Nanobody substitutions against an Oscillibacter glycosyltransferase

The target was a family 2 glycosyltransferase, possibly just one domain of it, from an uncultured Oscillibacter species. The site combined helical surface with neighbouring loops.

Target sequence: MISVIMLTYNRERLVSRAIESILNQTYRDFEFLIVDNGSTDKSGKIADTYAKQDARIRVIHRERGNIGAGRNTGLDAARGAYITFLDDDDWVEPDFLAFLWKMLEGSGADISICGTLGTIL

Starting nanobody: DVQLVESGGGVVQPGGSLRLSCVASGYTSSINSYGWYRQAPGKEREKVAHIFSLGSTPYADSAKGRFTISRDESKNTVYLQMNSLRPEDTAAYYCRAVSPRRRASYWGQGTLVTVSS

Predicted starting complex, target first:
Amino acid sequence: MISVIMLTYNRERLVSRAIESILNQTYRDFEFLIVDNGSTDKSGKIADTYAKQDARIRVIHRERGNIGAGRNTGLDAARGAYITFLDDDDWVEPDFLAFLWKMLEGSGADISICGTLGTIL
Amino acid sequence: DVQLVESGGGVVQPGGSLRLSCVASGYTSSINSYGWYRQAPGKEREKVAHIFSLGSTPYADSAKGRFTISRDESKNTVYLQMNSLRPEDTAAYYCRAVSPRRRASYWGQGTLVTVSS
Repeated sequence: MISVIMLTYNRERLVSRAIESILNQTYRDFEFLIVDNGSTDKSGKIADTYAKQDARIRVIHRERGNIGAGRNTGLDAARGAYITFLDDDDWVEPDFLAFLWKMLEGSGADISICGTLGTIL
Repeated sequence: DVQLVESGGGVVQPGGSLRLSCVASGYTSSINSYGWYRQAPGKEREKVAHIFSLGSTPYADSAKGRFTISRDESKNTVYLQMNSLRPEDTAAYYCRAVSPRRRASYWGQGTLVTVSS
């Protein structure tokens, strides 16, 4: 299982495409952790709406903090064998997780870094 | 399984418009979303636009404001309306259908768009 972690803050115009691109993945064995970092716009409510429609989505609302604190909230809740991060203003190819799974399975890496295909070992 | 046939490509002058169509057939009830991609000679294939099942329609930066993706579910057809065409839009354009339930995506064979001065 892959844990996809997305930190979101005030991205109400863009967060839906990020979320739907993950729901569109051909690799299905994932959880999607959306950490709402104290949004004041509709970002948190949008995430909650998607979570009601797909049980793989978990939304965590927290007070606004720095990016590291928000990502640690997601890491603490993650249950997957592999972790990847997604920016709330991006959208990914349908085979993104399938490709990541293939790369990580072959390498033994379980930590990602920046971008759509990042890994931190 | 799922077959995709693109049409509507051709030769246009800069500033012109084209509407691409992609008709899906076969097991179309499994299709969750569609995308348009393009590949110019000597370049990698790049995403252009996507239409997700729940309404999001993201565009590549190069397409924003000029291209519009839409779908007609009754006809199993996805469209790409391309306006204000430029020579750099010259490419083969490919339709992609995505079926997460089948753990697969499908490609059309492409339609050629040439924007020539």

Numbering is sequential along each chain. The site included target Arg17, Glu20, Ser21, Asn24 and Tyr50 in helices, and Thr26, Arg28 and Asp90 through Asp95 in loops. All structures and binding effects here were computed and would need experimental confirmation. Each candidate was made from, and compared with, the best design so far.

1. Ser56→Thr + Pro100→Thr was predicted to boost binding and was carried forward. In CDR2, Thr56 still lay against target Arg17 and hydrogen-bonded to Glu20, though its backbone bond was lost. In CDR3, Thr100 stayed against target Asn24 but lost a backbone bond to Arg28. The binder's His50 replaced its Asn32 in bonding to Asn24. These exchanges did not clearly explain the gain.

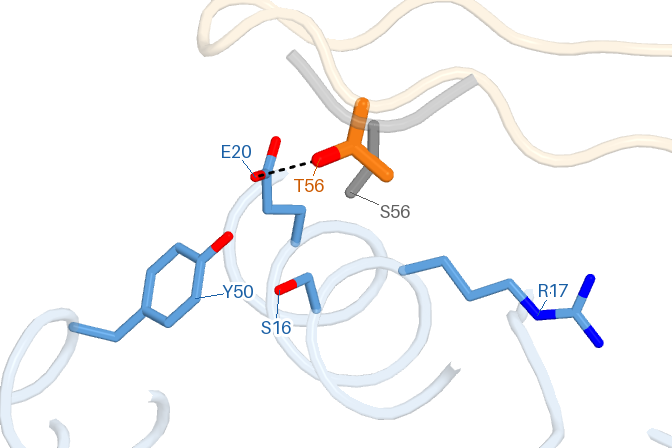
Ser56→Thr near target Arg17 and Glu20, with the old side chain gray, the new one orange and target residues blue. Dashes in these pictures mark polar contacts in a single prediction; the text counts only contacts that most of the models share.

2. Ser33→Asn + Gly55→Ile scored far below the best design so far, and no reliable complex was predicted. Ser33 in CDR1 had hydrogen-bonded to target Asn24, while Gly55 in CDR2 had only grazed Glu20. Isoleucine may have restricted a turn that needed glycine's flexibility, though neither substitution was tested alone.

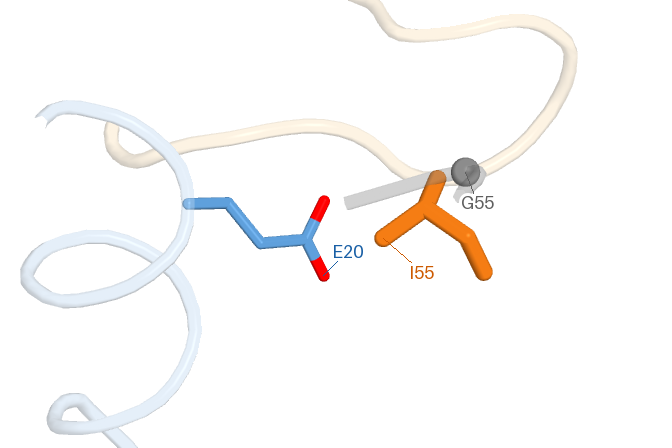
Gly55→Ile beside target Glu20, overlaid on the earlier pose.

3. With Leu54→Phe + Pro58→Asn, predicted binding was greatly reduced and the pose became uncertain. In CDR2, Leu54 had rested on target Glu20 and Tyr50, and Pro58 on Arg17 and Trp91. A polar amide may have been a poor replacement for proline against the tryptophan ring.

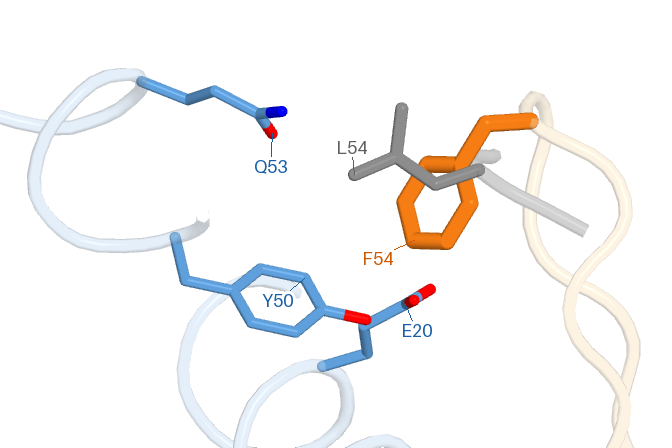
Leu54→Phe near target Glu20 and Tyr50, overlaid on the earlier pose.

4. Phe52→Met + Arg96→Ile was expected to give a weaker binder. Met52 in CDR2 covered target Glu20, Ser21 and Asn24, as phenylalanine had, but with a flexible chain in place of a flat ring. Ile96 in CDR3 gave up salt bridges to target Glu93 and Asp95 and hardly reached Pro94, which arginine had pressed against. Either change could have been responsible.

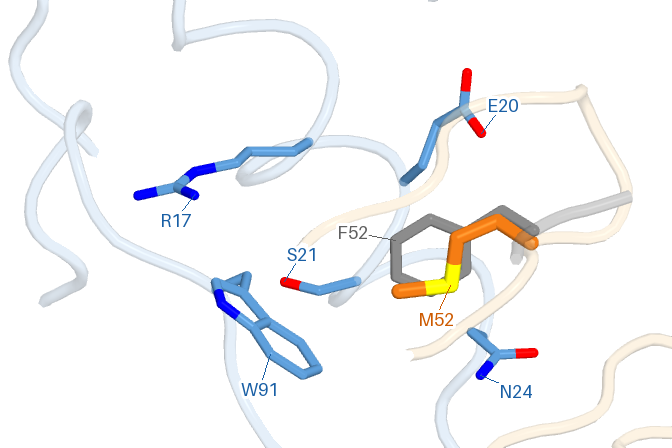
Phe52→Met among target Glu20, Ser21 and Asn24.

5. Tyr59→Thr + Ser99→Thr was predicted to diminish binding sharply. Position 59 in CDR2 remained marginal to target Arg17 and Trp91, while position 99 in CDR3 went from skimming Thr26 to a backbone bond with Arg28. Elsewhere, binder Arg96 lost its salt bridge to target Glu93 and binder Thr100 left Asn24, so the cost may have been indirect.

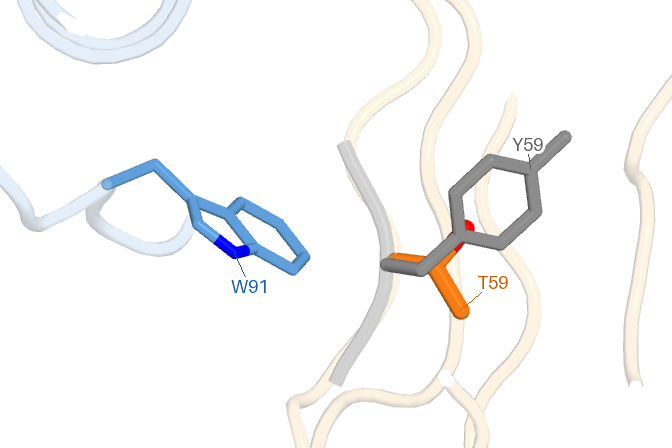
Tyr59→Thr near target Trp91.

6. Tyr59→Trp + Val98→Tyr scored far lower, with no dependable pose. Tyr59 had contributed little direct contact, but Val98 in CDR3 had fitted against target Asn24 and Pro94. A tyrosine ring may have been too large for that space, although position 59 grew as well.

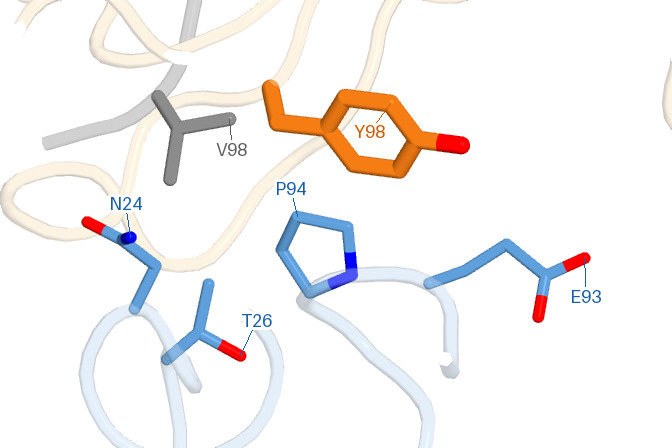
Val98→Tyr near target Asn24 and Pro94.

7. Predicted binding improved with Arg96→Leu + Arg103→Gly, and both were kept. Leu96 surrendered the salt bridges to target Glu93 and Asp95 but stayed against Pro94, whose nonpolar ring suits leucine. Gly103 in CDR3 removed a positive charge that had sat against target Arg28, plausibly relieving repulsion. Framework Lys47 also gained a salt bridge to target Asp90, and binder Asn32 regained its bond to Asn24.

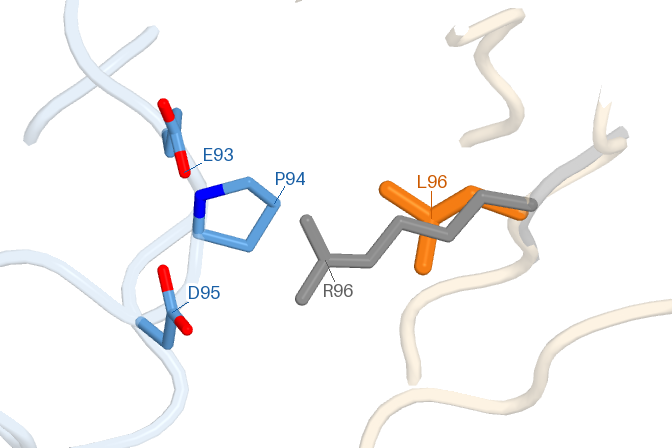
Arg96→Leu beside target Glu93, Pro94 and Asp95.

8. Leu54→Phe + Val98→Ile scored below the best design so far. Phe54 kept leucine's contacts with target Glu20 and Tyr50 and added a backbone bond to Glu20. Ile98 touched target Asn24 and Pro94, as valine had. The contacts did not explain the decline, though the extra bulk found no new partners.

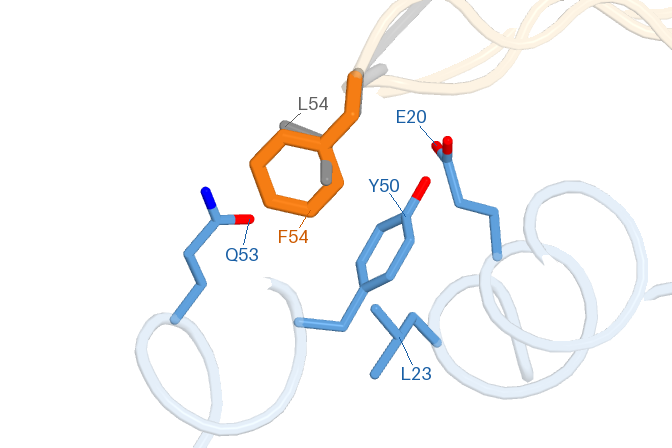
Leu54→Phe near target Glu20 and Tyr50.

9. His50→Val + Leu96→Trp was expected to make a much weaker binder. Val50 in CDR2 still met target Trp91 but could not supply histidine's hydrogen bond to Asn24. Trp96, despite its size, packed only against target Pro94. The binder also lost its Asn32 bond to target Asn24 and its Lys47 salt bridge to Asp90, suggesting a wider disturbance.

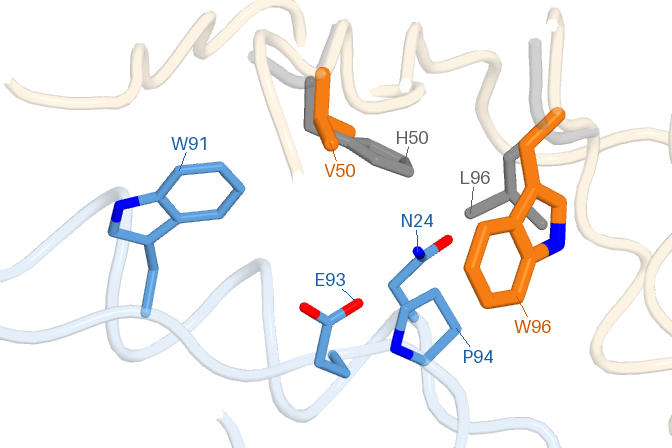
His50→Val + Leu96→Trp near target Asn24, Trp91 and Pro94.

10. For Gly103→Arg + Ser105→Gly, predicted binding was heavily reduced. Restoring Arg103 again put a positive charge against target Arg28, consistent with the repulsion suggested in candidate 7. Position 105 in CDR3 only brushed target Thr26 before and after, but glycine could also have loosened the loop.

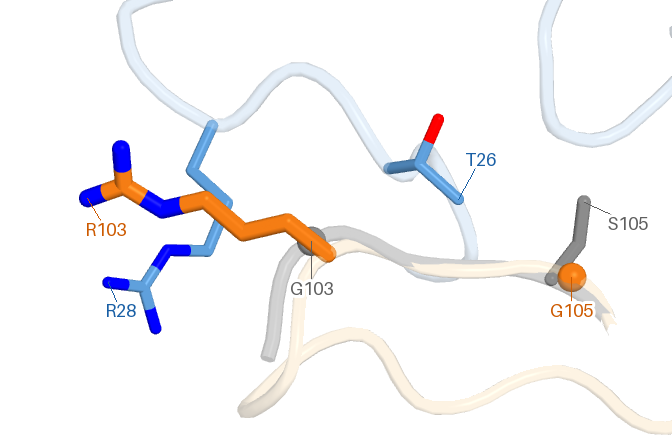
Gly103→Arg + Ser105→Gly near target Thr26 and Arg28.

11. Phe52→His + Pro58→Trp scored far below the best design so far and could not be placed with confidence. Histidine offered a smaller, more polar ring where Phe52 had covered target Glu20, Ser21 and Asn24. Tryptophan may have crowded the spot that Pro58 had occupied against target Arg17 and Trp91.

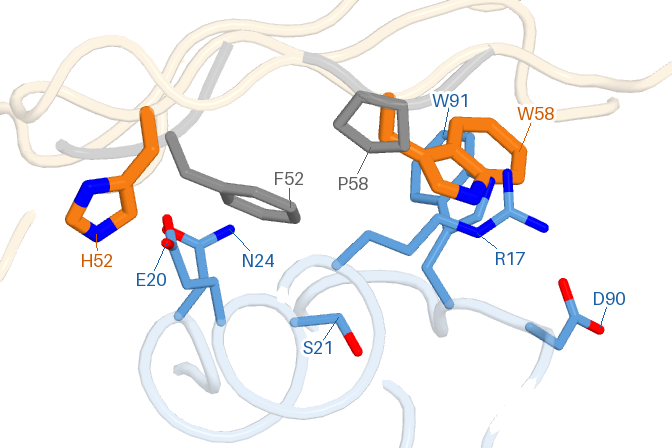
Phe52→His + Pro58→Trp near target Arg17, Glu20, Asn24 and Trp91, overlaid on the earlier pose.

12. Leu54→Phe + Tyr59→Trp was predicted to diminish binding severely, leaving no convincing pose. Leu54 had lain on target Glu20 and Tyr50, with Tyr59 at the fringe of Arg17 and Trp91. Phe54 had been compatible with a pose in candidate 8, whereas both Trp59 candidates lacked one, which cast more suspicion on the tryptophan.

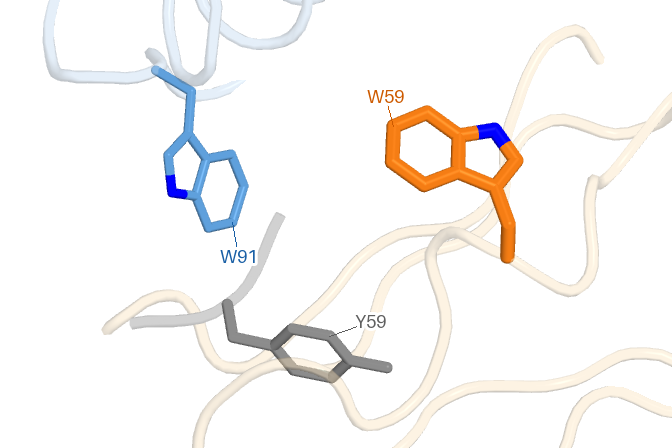
Tyr59→Trp near target Trp91, overlaid on the earlier pose.

13. A much weaker binder was expected from Asn32→Tyr + Pro58→Leu, and its placement was unresolved. Asn32 in CDR1 had hydrogen-bonded to target Asn24, and Pro58 had sat against Arg17 and Trp91. Both replacements were larger, so crowding at either position was plausible.

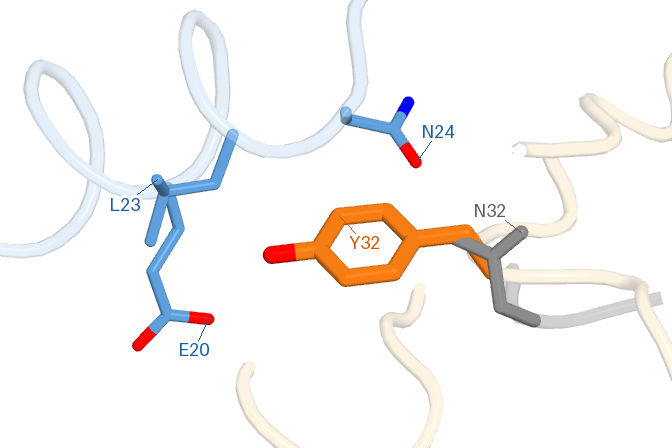
Asn32→Tyr near target Asn24, overlaid on the earlier pose.

14. Gly55→Leu + Thr56→Asn reduced predicted binding. Leu55 found no lasting partner. Asn56 kept the hydrogen bond to target Glu20, packed against it and bonded to the Ser16 backbone, but left Arg17. Binder Leu54 also came off target Glu20, and binder Asn32 lost its bond to Asn24. The new polar contact apparently did not offset this rearrangement.

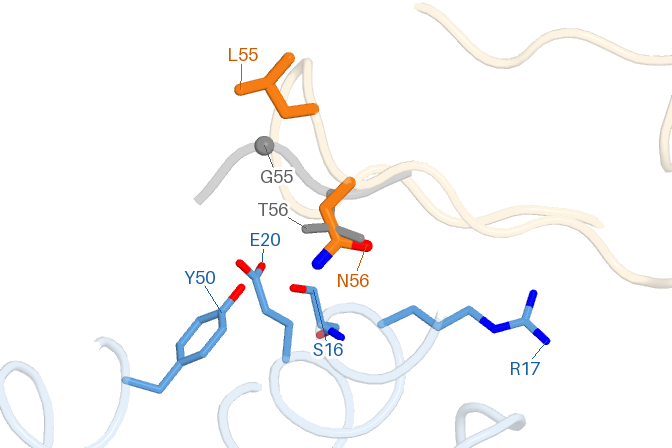
Gly55→Leu + Thr56→Asn near target Ser16, Arg17 and Glu20.

15. Phe52→Tyr + Pro58→Ile scored lower. Tyr52 still covered target Glu20, Ser21 and Asn24, with no bond from its added hydroxyl, and Ile58 still met Arg17 and Trp91. Binder Lys47 switched its salt bridge from target Asp90 to Glu93 and lost its bond to the Trp91 backbone. The larger side chains may have nudged the nanobody into a less favorable position.

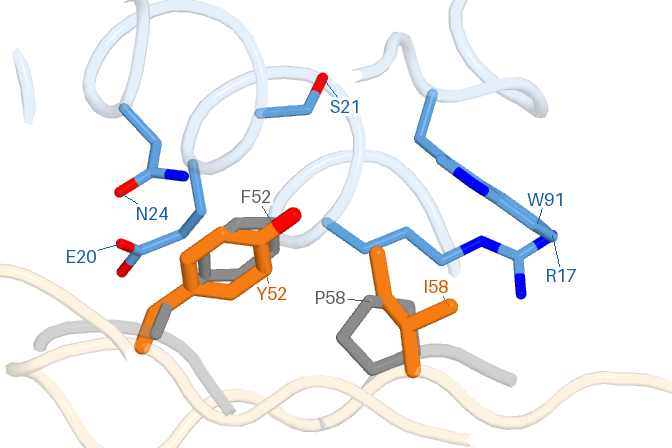
Phe52→Tyr + Pro58→Ile near target Arg17, Glu20, Asn24 and Trp91.

16. Predicted binding was drastically reduced by Phe52→Ile + Val98→Ile, and no trustworthy pose emerged. Both original residues had touched target Asn24. Since Ile98 had kept its contacts in candidate 8, the likelier problem was a branched side chain replacing the flat ring over the target helix.

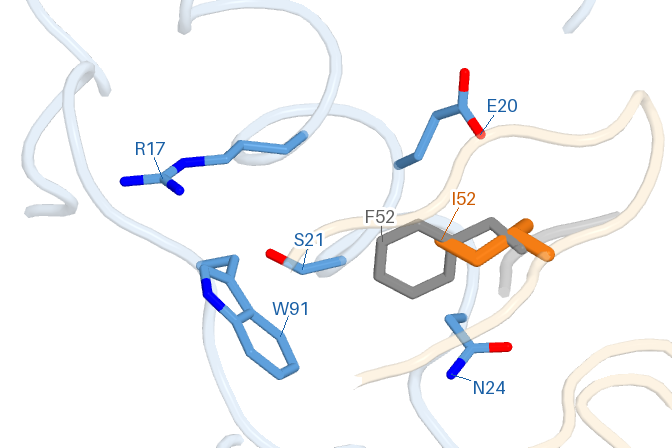
Phe52→Ile near target Glu20, Ser21 and Asn24, overlaid on the earlier pose.

17. Phe52→His + Leu96→Val also scored far lower, without a credible complex. Valine may have been too short to match leucine's contact with target Pro94. His52 had now appeared in two candidates lacking a clear pose, supporting a preference for phenylalanine over target Glu20, Ser21 and Asn24.

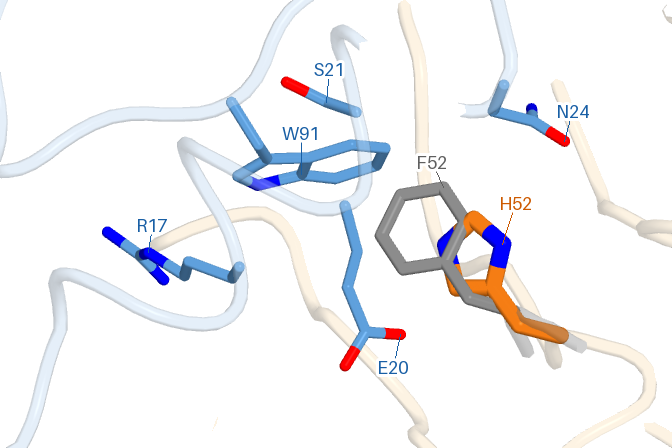
Phe52→His near target Glu20, Ser21 and Asn24, overlaid on the earlier pose.

18. Ser33→Asn + Pro58→Ala was expected to give a stronger binder and became the best design so far. Asn33 packed against target Asn24 instead of hydrogen-bonding to it, and Ala58 retained the Arg17 and Trp91 contacts. Binder Asn32 and His50 lost their bonds to Asn24, but binder Ser53 gained one through its backbone. His50 reached target Pro94 and Phe52 reached Arg17, perhaps because alanine let CDR2 settle differently. Asn33's acceptance here pointed to Ile55 as the trouble in candidate 2.

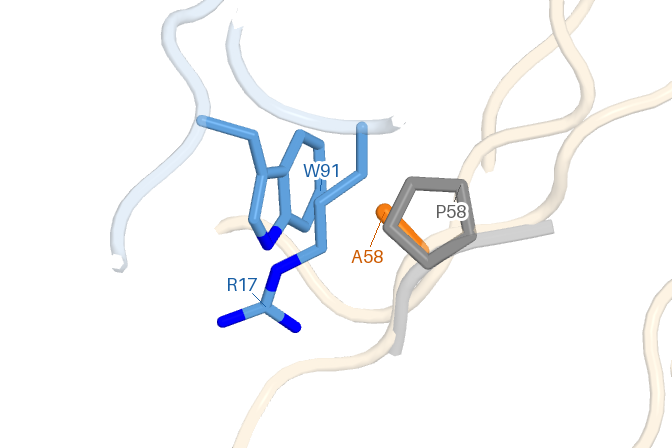
Pro58→Ala against target Arg17 and Trp91.

19. Ala104→Asn + Ser105→His was predicted to diminish binding greatly. In CDR3, Ala104 had skimmed target Thr26, and Asn104 held no steady contact. Ser105, which by now hydrogen-bonded to target Asp95, gave way to a histidine that lay on Thr26 and Pro94 and bonded to the Asn24 backbone. The pose shifted, taking binder Phe52 off target Asn24 and binder His50 off Pro94, which probably outweighed the new contacts.

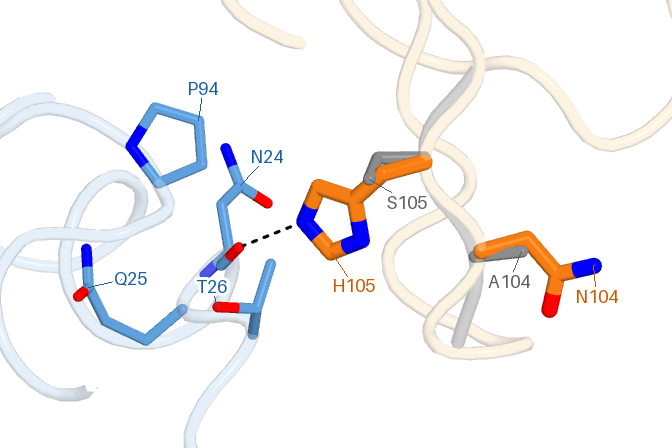
Ala104→Asn + Ser105→His near target Asn24, Thr26 and Pro94, with the old binder overlaid on the new pose.

Candidate 18 was the best overall, with a confidently modelled interface and predicted binding far above the starting nanobody's. It carried Ser33→Asn + Ser56→Thr + Pro58→Ala + Arg96→Leu + Pro100→Thr + Arg103→Gly.

Final nanobody: DVQLVESGGGVVQPGGSLRLSCVASGYTSSINNYGWYRQAPGKEREKVAHIFSLGTTAYADSAKGRFTISRDESKNTVYLQMNSLRPEDTAAYYCLAVSTRRGASYWGQGTLVTVSS

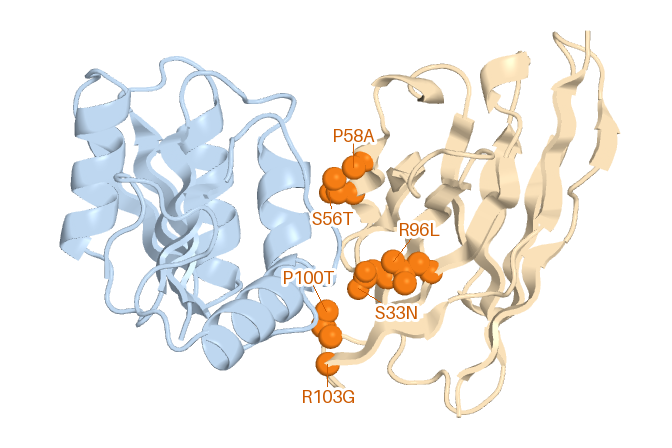
The final complex, with the target pale blue, the binder pale orange and side chains that differ from the start as orange spheres.

Substitutions came in pairs, so preferences at single positions remain inferences. Over the target helix, the predictions favored Phe52 across Arg17, Glu20, Ser21 and Asn24, with Leu54 and a hydrogen-bonding Thr56 at Glu20 and glycine between them. Binder Asn33 and Ser53 supplied compact polar partners for target Asn24. Around target Trp91, the favored residues were a small Ala58, His50, and a positive Lys47 that also paired with Asp90.

In CDR3, the predictions favored moderate nonpolar side chains, Leu96 and Val98, on target Pro94, and a small hydroxyl at 105 for Asp95. Salt bridges from binder position 96 appeared dispensable. Target Arg28 was best met by backbone hydrogen bonds from binder positions 100 and 101, without a positive side chain at 103. The changes to avoid, on these predictions, were replacing Phe52 or Tyr59 and adding bulk at binder positions 54, 55, 58, 98 or 105.